Scientist: An arginine on a strand of the target, an HTH arsR-type domain-containing protein from Halobacteria, meets aromatic, amide and acidic side chains from our nanobody.

The target is: MDAVGDDELLALLEDEYARAIIAELTTGPMSVSELCTACEMSDPTAYRRLDRLVAADLVAERQAVDPDGHHYKRYVATVEDVTVTFVDGTYDIAVTRSSQDPADRFTDLFEGLS

The starting binder, numbered sequentially rather than by an antibody scheme, is: QVQLVESGGGLVQPRGSLRLSCAASGFTSSINFMSWYRQAPGKEREMVSTIRIKDGITNYSDSVKGRFTISRDNAKNTVYLHMNSLKPEDTAVYYCNAWYPTGDPWGQGTQVTVSS

Here is the predicted structure of the unmutated complex.
């Protein structure tokens, strides 16, 4: 689902902080504290970008409880590729994302059971 | 759905080496990342290393870069943490974690103690 338009996607990708966050999150899930350390940015800076990145579905947020009962939140990049295609005096942006839907995985589970 | 079992912890001398293993079972084909975390007494759990399952891209915390290596054996659904040049401050319970769309299970933890 596309929650934002092409101009918003380009604005996010132009933002150096947003790009740094995406790049780190392609290597594994991270908390805000871990992102701030890795990217050398402040908490408010990270939260502002994370809010926009999640709204644009370029990053996913998950809140969970660890075995000790502590609540924690981590982020992961869902975007794999952004492709800009120039045709007929204009352009189009396509975003390729990794699947977050276990139903898609479960549909293919039939193959895993055979 | 995914279960994780760590092994390989123990008591080791400073500057020694140790290899931890994390065996994954269940619907392992959906796993995106596998990670090692550690928690020392009185400290918060911290990330040590992560591997992206689809292509093997790795990430390390600064405290272990150059000393620790994460790797995987695709055939065994197992991830390893090769720990070299161990220091007393590496003493902690080491936890394996997997990340997939519907879950991020943890292993039970394995104790690593580096004698001071």
């Amino acid at each position: 689902m596309d929650a934002v338009g092409d101009d918003e996607l380009l604005a996010l990708l132009e933002d150096e902080y947003a790009r740094a966050i995406i790049a780190e999150l392609t290597t594994g899930p991270m908390s805000v504290s871990e992102l701030c350390t890795a990217c050398e940015m402040s908490d408010p800076t990270a939260y502002r970008r994370l809010d926009r990145l999640v709204a644009a579905d370029l990053v996913a947020e998950r809140q969970a409880v660890d075995p000790d009962g502590h609540h924690y939140k981590r982020y992961v990049a869902t975007v794999e590729d952004v492709t800009v295609t120039f045709v007929d005096g204009t352009y189009d942006i396509a975003v390729t994302r990794s699947s977050q839907d276990p139903a898609d995985r479960f549909t293919d589970l039939f193959e895993g059971l055979s | 759905q995914v279960q994780l079992v760590e092994s390989g912890g123990g008591l080791v001398q400073p500057r020694g080496s140790l290899r931890l293993s994390c065996a994954a079972s269940g619907f392992t084909s959906s796993i995106n990342f596998m990670s090692w975390y550690r928690q020392a007494p009185g400290k918060e759990r911290e990330m040590v290393s992560t591997i992206r399952i689809k292509d093997g891209i790795t990430n390390y915390s600064d405290s272990v870069k150059g000393r620790f290596t994460i790797s995987r054996d695709n055939a065994k659904n197992t991830v390893y943490l090769h720990m070299n040049s161990l220091k007393p401050e590496d003493t902690a319970v080491y936890y394996c974690n997997a990340w997939y769309p519907t879950g991020d299970p943890w292993g039970q933890g394995t104790q690593v103690t580096v004698s001071s």

Colleague: That is target Arg74. Every structure and binding effect we discuss is computed, not measured.

Scientist: In the binder's CDR3, Tyr100 and Pro101 hydrogen-bond through their backbones to target Arg62, and Pro101 rests against target Gln100. Would Tyr100→Ser + Pro101→Arg strengthen the grip?

Colleague: Yes, predicted binding strengthens, making this mutant the baseline for the next. Ser100 keeps the backbone bond, while Arg101 grazes target Arg62, Ser99, Asp104 and Asp108. Its charge may suit those aspartates, but either substitution could be responsible.

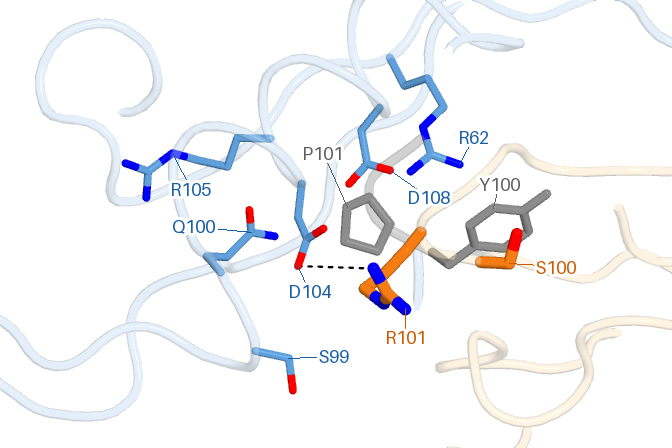
Tyr100→Ser + Pro101→Arg, with old side chains gray, new ones orange, and target residues including Arg62, Gln100 and Asp108 blue. Only one of the repeated predictions is pictured each time, with dashes for its possible hydrogen bonds; the text goes by what most predictions agree on, which may be fewer bonds.

Scientist: Also in CDR3, Trp99 lies against target Pro29, Arg62, Arg74 and Val76, while binder Asp104 bonds to target Tyr72 and Arg74. After Trp99→Phe + Asp104→Asn, does the binder attach better?

Colleague: No, it is predicted to attach far less well, with no reliable placement. Shrinking the ring and neutralizing the acid could both contribute.

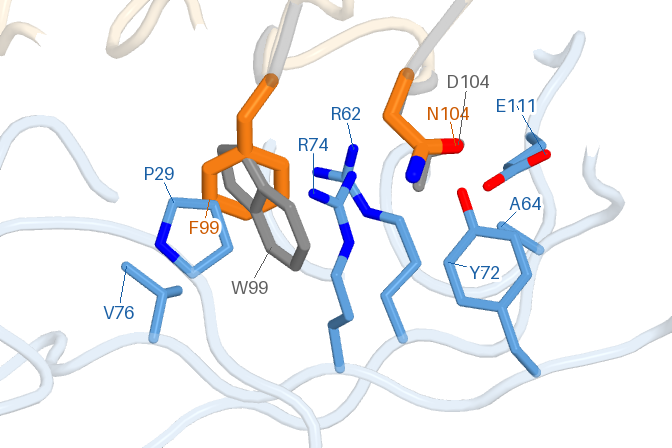
Trp99→Phe + Asp104→Asn overlaid on the baseline pose, near target Pro29, Tyr72 and Arg74.

Scientist: What would you anticipate from Trp99→Glu alone, replacing the ring beside those target arginines?

Colleague: A steep decline in computed binding, and no dependable pose. An acid might seem suited to arginines, but it probably cannot replace the ring's broad contact with them and with target Pro29 and Val76.

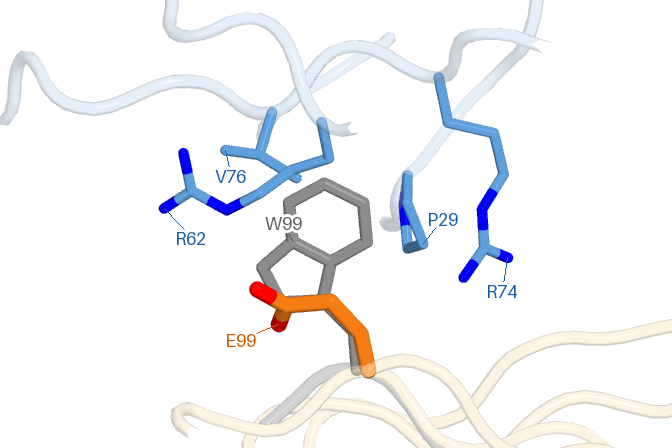
Trp99→Glu among target Pro29, Arg62, Arg74 and Val76.

Scientist: Consider Asn59→Ser + Trp99→Gln, which also alters a CDR2 residue hydrogen-bonded to target Thr27. Does it raise, lower or preserve binding?

Colleague: It greatly lowers predicted binding and leaves the docking uncertain. Glutamine avoids the charge but still lacks an aromatic face, and serine may be too short to reach the threonine.

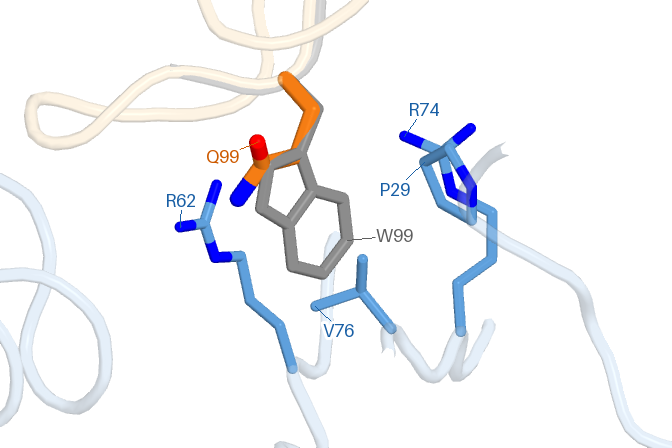
Trp99→Gln overlaid on the baseline pose, near target Pro29, Arg74 and Val76.

Scientist: Binder Asp104 has a salt bridge to target Arg74 and a hydrogen bond to target Tyr72. Does Asp104→Met hurt binding?

Colleague: Yes, the prediction is much worse, and no convincing complex emerges. Methionine can reproduce neither interaction, which suggests the carboxylate matters.

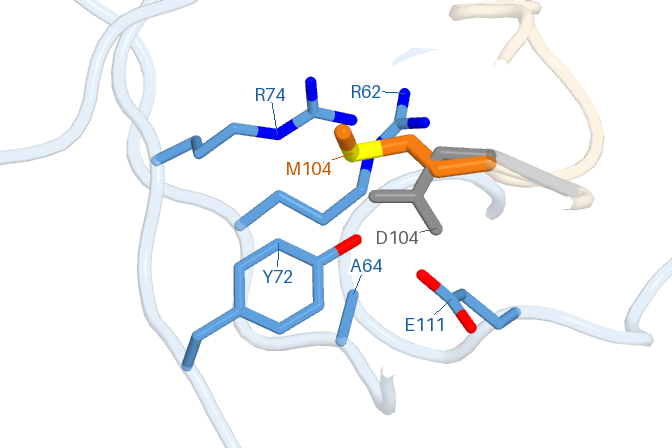
Binder Asp104→Met overlaid on the baseline pose, near target Arg62, Tyr72 and Arg74.

Scientist: Next door, the backbone of Gly103 bonds to target Arg62. Is binding diminished in the Gly103→Pro mutant?

Colleague: Yes, modelled binding is greatly diminished. Pro103 makes no lasting contact, although binder Asp104 gains a salt bridge to target Arg62 and contact with target Ala64. Proline's ring may restrict the backbone and so cost it that hydrogen bond.

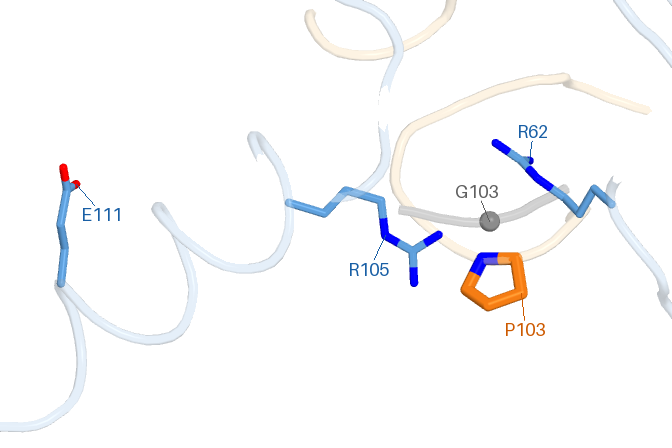
Gly103→Pro near target Arg62, Arg105 and Glu111.

Scientist: Thr50 in CDR2 only brushes target Thr27, Gly28 and Pro29. Would Thr50→Ser + Asp104→Asn strengthen the grip?

Colleague: No, the expected grip is far weaker, with no settled pose. Asparagine keeps aspartate's shape but lacks the charge for target Arg74. That is a likely cause, though Ser50 may contribute.

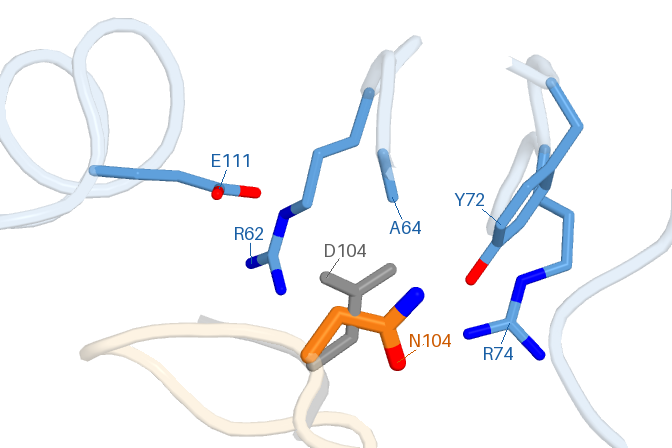
Binder Asp104→Asn overlaid on the baseline pose, near target Arg62, Tyr72 and Arg74.

Scientist: Return to the glycine bonded to target Arg62. Does the binder attach better after Gly103→Leu?

Colleague: No, predicted attachment is much poorer. Without a trustworthy pose, the contacts cannot say why.

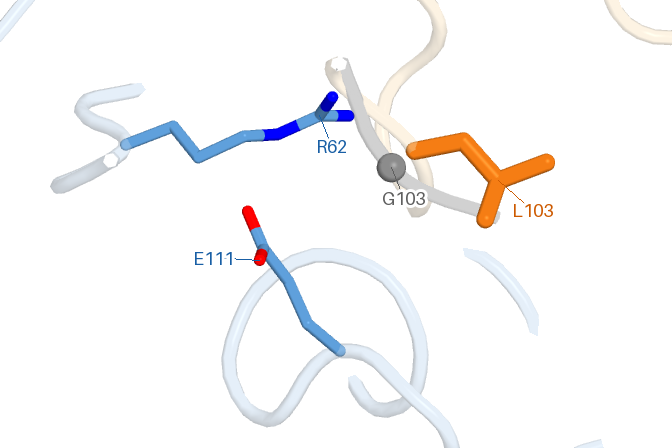
Gly103→Leu overlaid on the baseline pose, near target Arg62 and Glu111.

Scientist: Asn32 in CDR1 has no consistent target contact. What would you anticipate from Asn32→Arg?

Colleague: An improvement in predicted binding, so it joins the baseline. Arg32 lightly touches target Val76, Ala77, Ser98 and Gln100, and its reach may help. Binder Asp104 also gains a salt bridge to target Arg62 and contact with target Ala64, although those same gains did not rescue the Pro103 mutant.

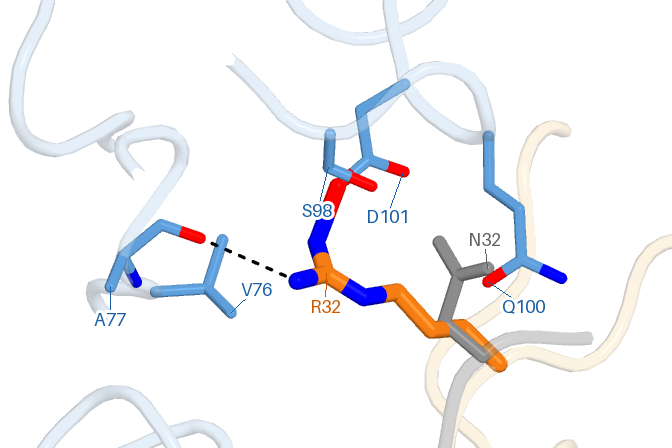
Asn32→Arg near target Val76, Ala77, Ser98 and Gln100.

Scientist: Consider Thr28→Ile + Arg32→Lys, changing that arginine and a CDR1 threonine with no regular target partner. Does it raise, lower or preserve binding?

Colleague: It roughly preserves computed binding, and the baseline stays. Ile28 finds no partner either, and Lys32 just grazes target Ser98. A long, positive side chain may be enough there.

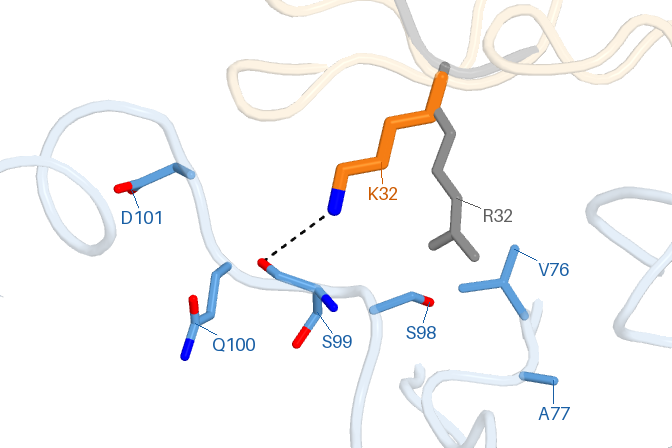
Arg32→Lys near target Val76, Ser98 and Gln100.

Scientist: Lys54 in CDR2 forms a salt bridge with target Glu80, and binder Trp99 still covers the patch around target Arg74. Does Lys54→His + Trp99→Tyr hurt binding?

Colleague: Yes, it badly hurts predicted binding. His54 loses the bridge, while Tyr99 meets target Pro29, Arg62 and Val76 but no longer packs against Arg74. Either loss could matter.

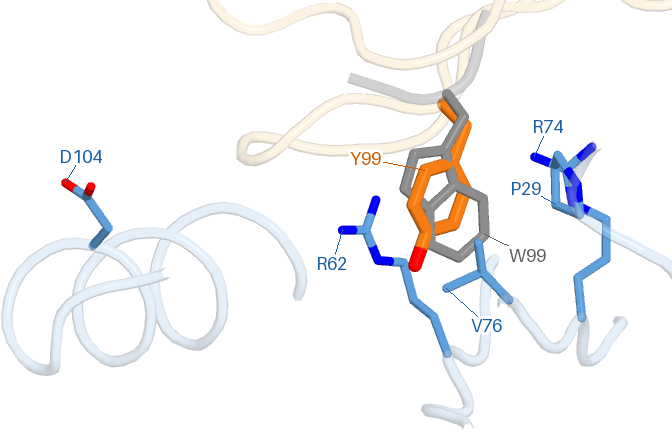
Trp99→Tyr among target Pro29, Arg62, Arg74 and Val76.

Scientist: Binder Thr50 skims the target around Gly28, and Ala98 in CDR3 skims target Arg74. Is binding diminished with Thr50→Lys + Ala98→Val?

Colleague: Yes, sharply, in the prediction. Lys50 hydrogen-bonds to target Thr27 and presses against it and Gly28, while Val98 still only skims the arginine. Binder Tyr37 gains a bond to target Glu34, but binder Asn59 loses its bond to Thr27. Lysine may be displacing a more useful partner.

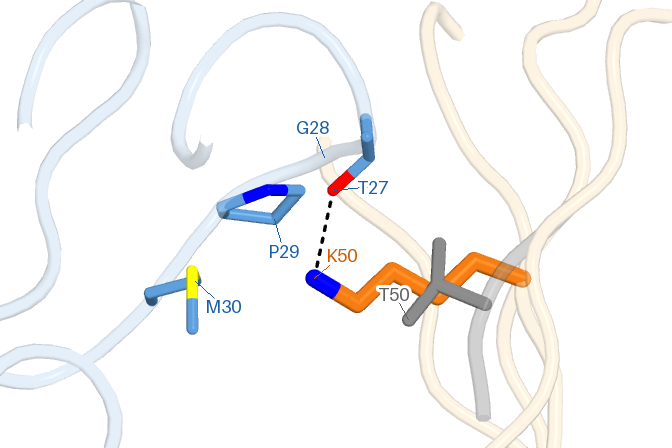
Thr50→Lys near target Thr27, Gly28 and Pro29.

Scientist: Phe33 in CDR1 sits against target Thr27, Gly28, Pro29 and Val76, sharing that threonine with binder Asn59. Would Phe33→Trp + Asn59→Val strengthen the grip?

Colleague: No, the modelled grip weakens greatly and the placement becomes unreliable. Tryptophan may crowd the patch, and valine's side chain cannot hydrogen-bond.

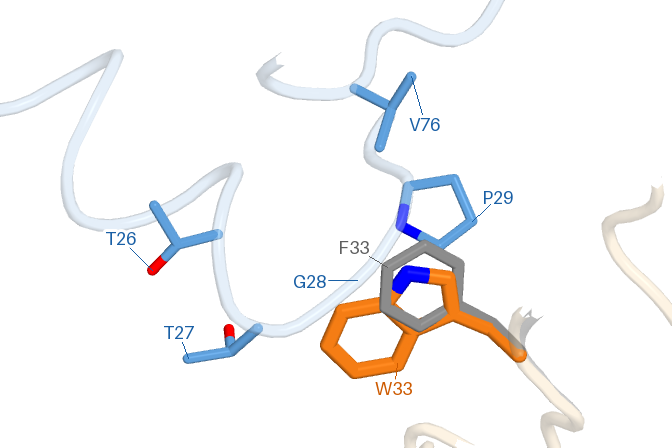
Phe33→Trp overlaid on the baseline pose, near target Thr27, Pro29 and Val76.

Scientist: Binder Arg101 now leans on the target's Asp104. If it changes along with that phenylalanine, in Phe33→Tyr + Arg101→Gly, does the binder attach better?

Colleague: No, it is predicted to attach about as before, so neither is kept. Tyr33 rests on target Gly28 and Pro29, and Gly101 scarcely reaches target Asp101. A similar ring seems tolerated and the arginine dispensable, unless their effects cancel.

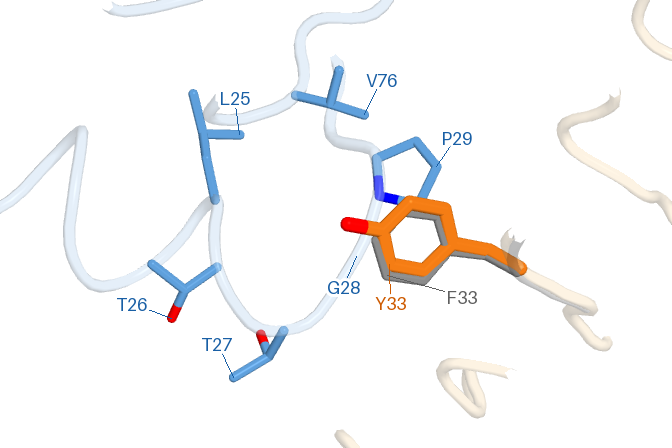
Phe33→Tyr near target Thr27, Gly28 and Pro29.

Scientist: What would you anticipate from Phe33→Leu + Asn59→Leu, again changing those partners of target Thr27?

Colleague: A large predicted decline, with no credible pose. Leucine offers neither a flat ring nor a polar amide, and this mutant cannot separate those losses.

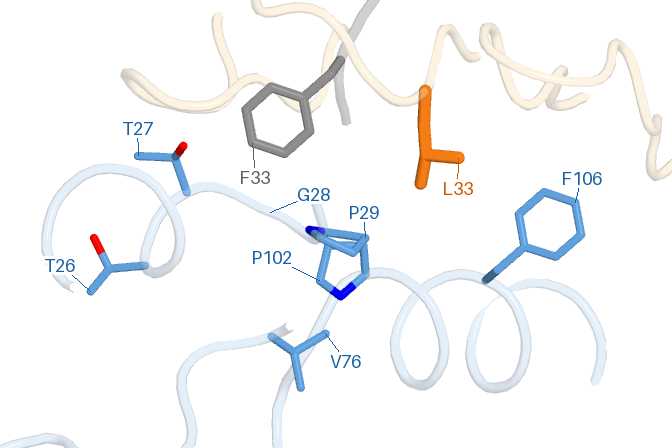
Phe33→Leu near target Thr27, Pro29 and Val76.

Scientist: Binder Arg32 brushes the target around Ser98, and Ile57 in CDR2 brushes target Thr27. Does Arg32→Tyr + Ile57→Leu raise, lower or preserve binding?

Colleague: It lowers expected binding severely, leaving the complex poorly defined. Losing the positive charge may matter, but such light contacts do not explain so large a drop.

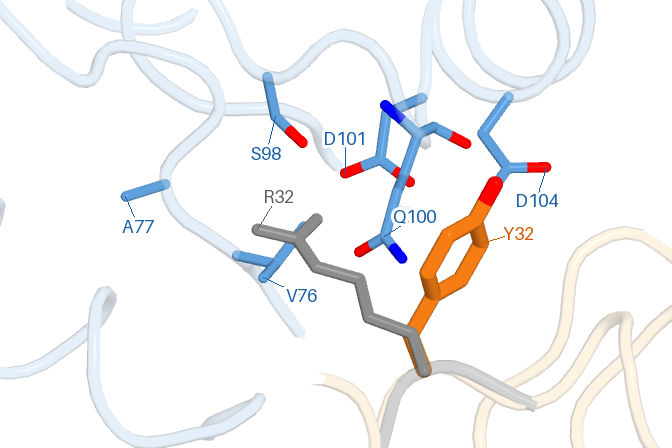
Arg32→Tyr overlaid on the baseline pose, near target Val76, Ser98 and Gln100.

Scientist: In CDR3, Thr102 has no persistent contact, and Gly103 retains its backbone bond to target Arg62. Does Thr102→Asp + Gly103→Tyr hurt binding?

Colleague: No, it helps predicted binding, and both enter the baseline. Tyr103 keeps the bond, while Asp102 lightly contacts target Arg62 and Arg105. Binder Arg101 gains a backbone bond to target Arg62, and binder Asp104 settles against target Tyr72. The new acid may suit these arginines, though neither substitution is isolated. Bulk alone now seems a poor explanation for the Leu103 result.

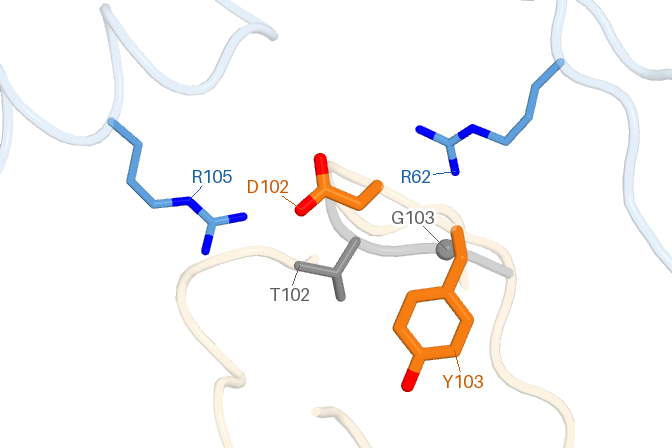
Thr102→Asp + Gly103→Tyr near target Arg62 and Arg105.

Scientist: Arg52 in CDR2 hydrogen-bonds to the backbone of target Thr26. Is binding diminished in the Arg52→Tyr mutant?

Colleague: Yes, computed binding is much diminished, with no secure docking. A rigid ring probably cannot present a donor to that backbone as flexible arginine does.

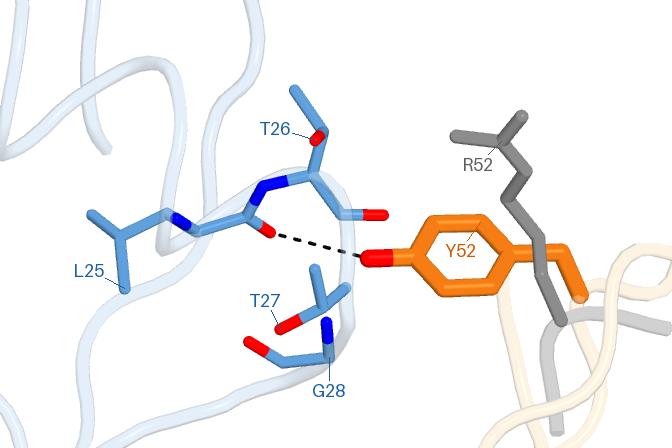
Arg52→Tyr near target Leu25, Thr26 and Thr27.

Scientist: Binder Asn59 both nestles against target Thr27 and bonds to it. Would Asn59→Leu alone strengthen the grip?

Colleague: No, the predicted grip is far weaker and the pose unresolved. Leucine is similar in size, so the missing amide is the likely cause. This substitution could by itself account for the Phe33→Leu + Asn59→Leu result.

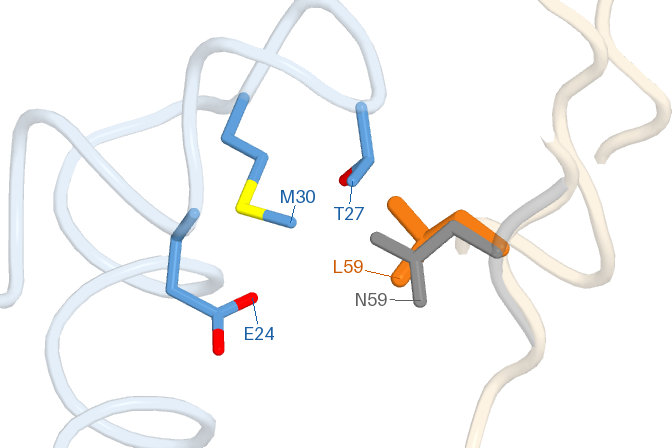
Asn59→Leu overlaid on the baseline pose, near target Glu24, Thr27 and Met30.

Scientist: Which design is best overall?

Colleague: The one carrying Asn32→Arg + Tyr100→Ser + Pro101→Arg + Thr102→Asp + Gly103→Tyr. It is predicted to bind far better than the start, with a confidently modelled interface.

Its sequence is: QVQLVESGGGLVQPRGSLRLSCAASGFTSSIRFMSWYRQAPGKEREMVSTIRIKDGITNYSDSVKGRFTISRDNAKNTVYLHMNSLKPEDTAVYYCNAWSRDYDPWGQGTQVTVSS

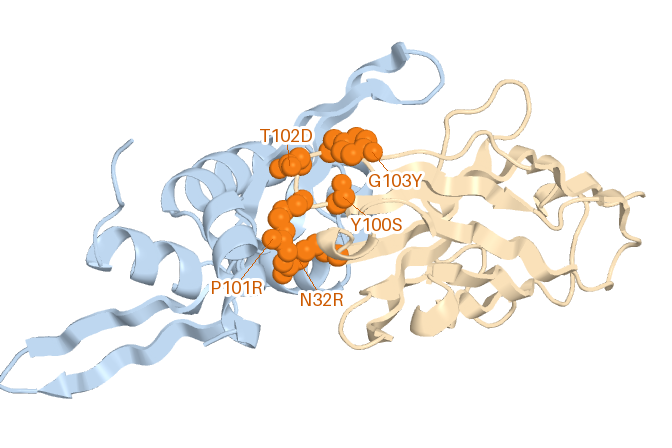
The final complex, with the target pale blue, the binder pale orange and side chains that differ from the start as orange spheres.

Scientist: What does this target want from a binder?

Colleague: The predictions favor a CDR3 with tryptophan at 99, covering target Pro29, Arg62, Arg74 and Val76, and aspartate at 104, pairing with those arginines and bonding to target Tyr72. Between them, they favor backbone bonds to target Arg62, with binder Asp102 and Tyr103 taken together.

In CDR1, they favor phenylalanine or perhaps tyrosine at 33, and arginine or lysine at 32. In CDR2, they favor Arg52 and Asn59 as hydrogen-bond partners for target Thr26 and Thr27, and possibly Lys54 for target Glu80. Binder Tyr37 and Asn97 also bond to target Arg74, and framework Arg45 and Trp106 meet the target loop around Pro67, but no mutant tests them.

The predictions argue against replacing binder Trp99, neutralizing binder Asp104, or placing proline or leucine at 103, tyrosine at 52 or a hydrophobic residue at 59. They also caution against adding a contact that displaces an existing hydrogen bond.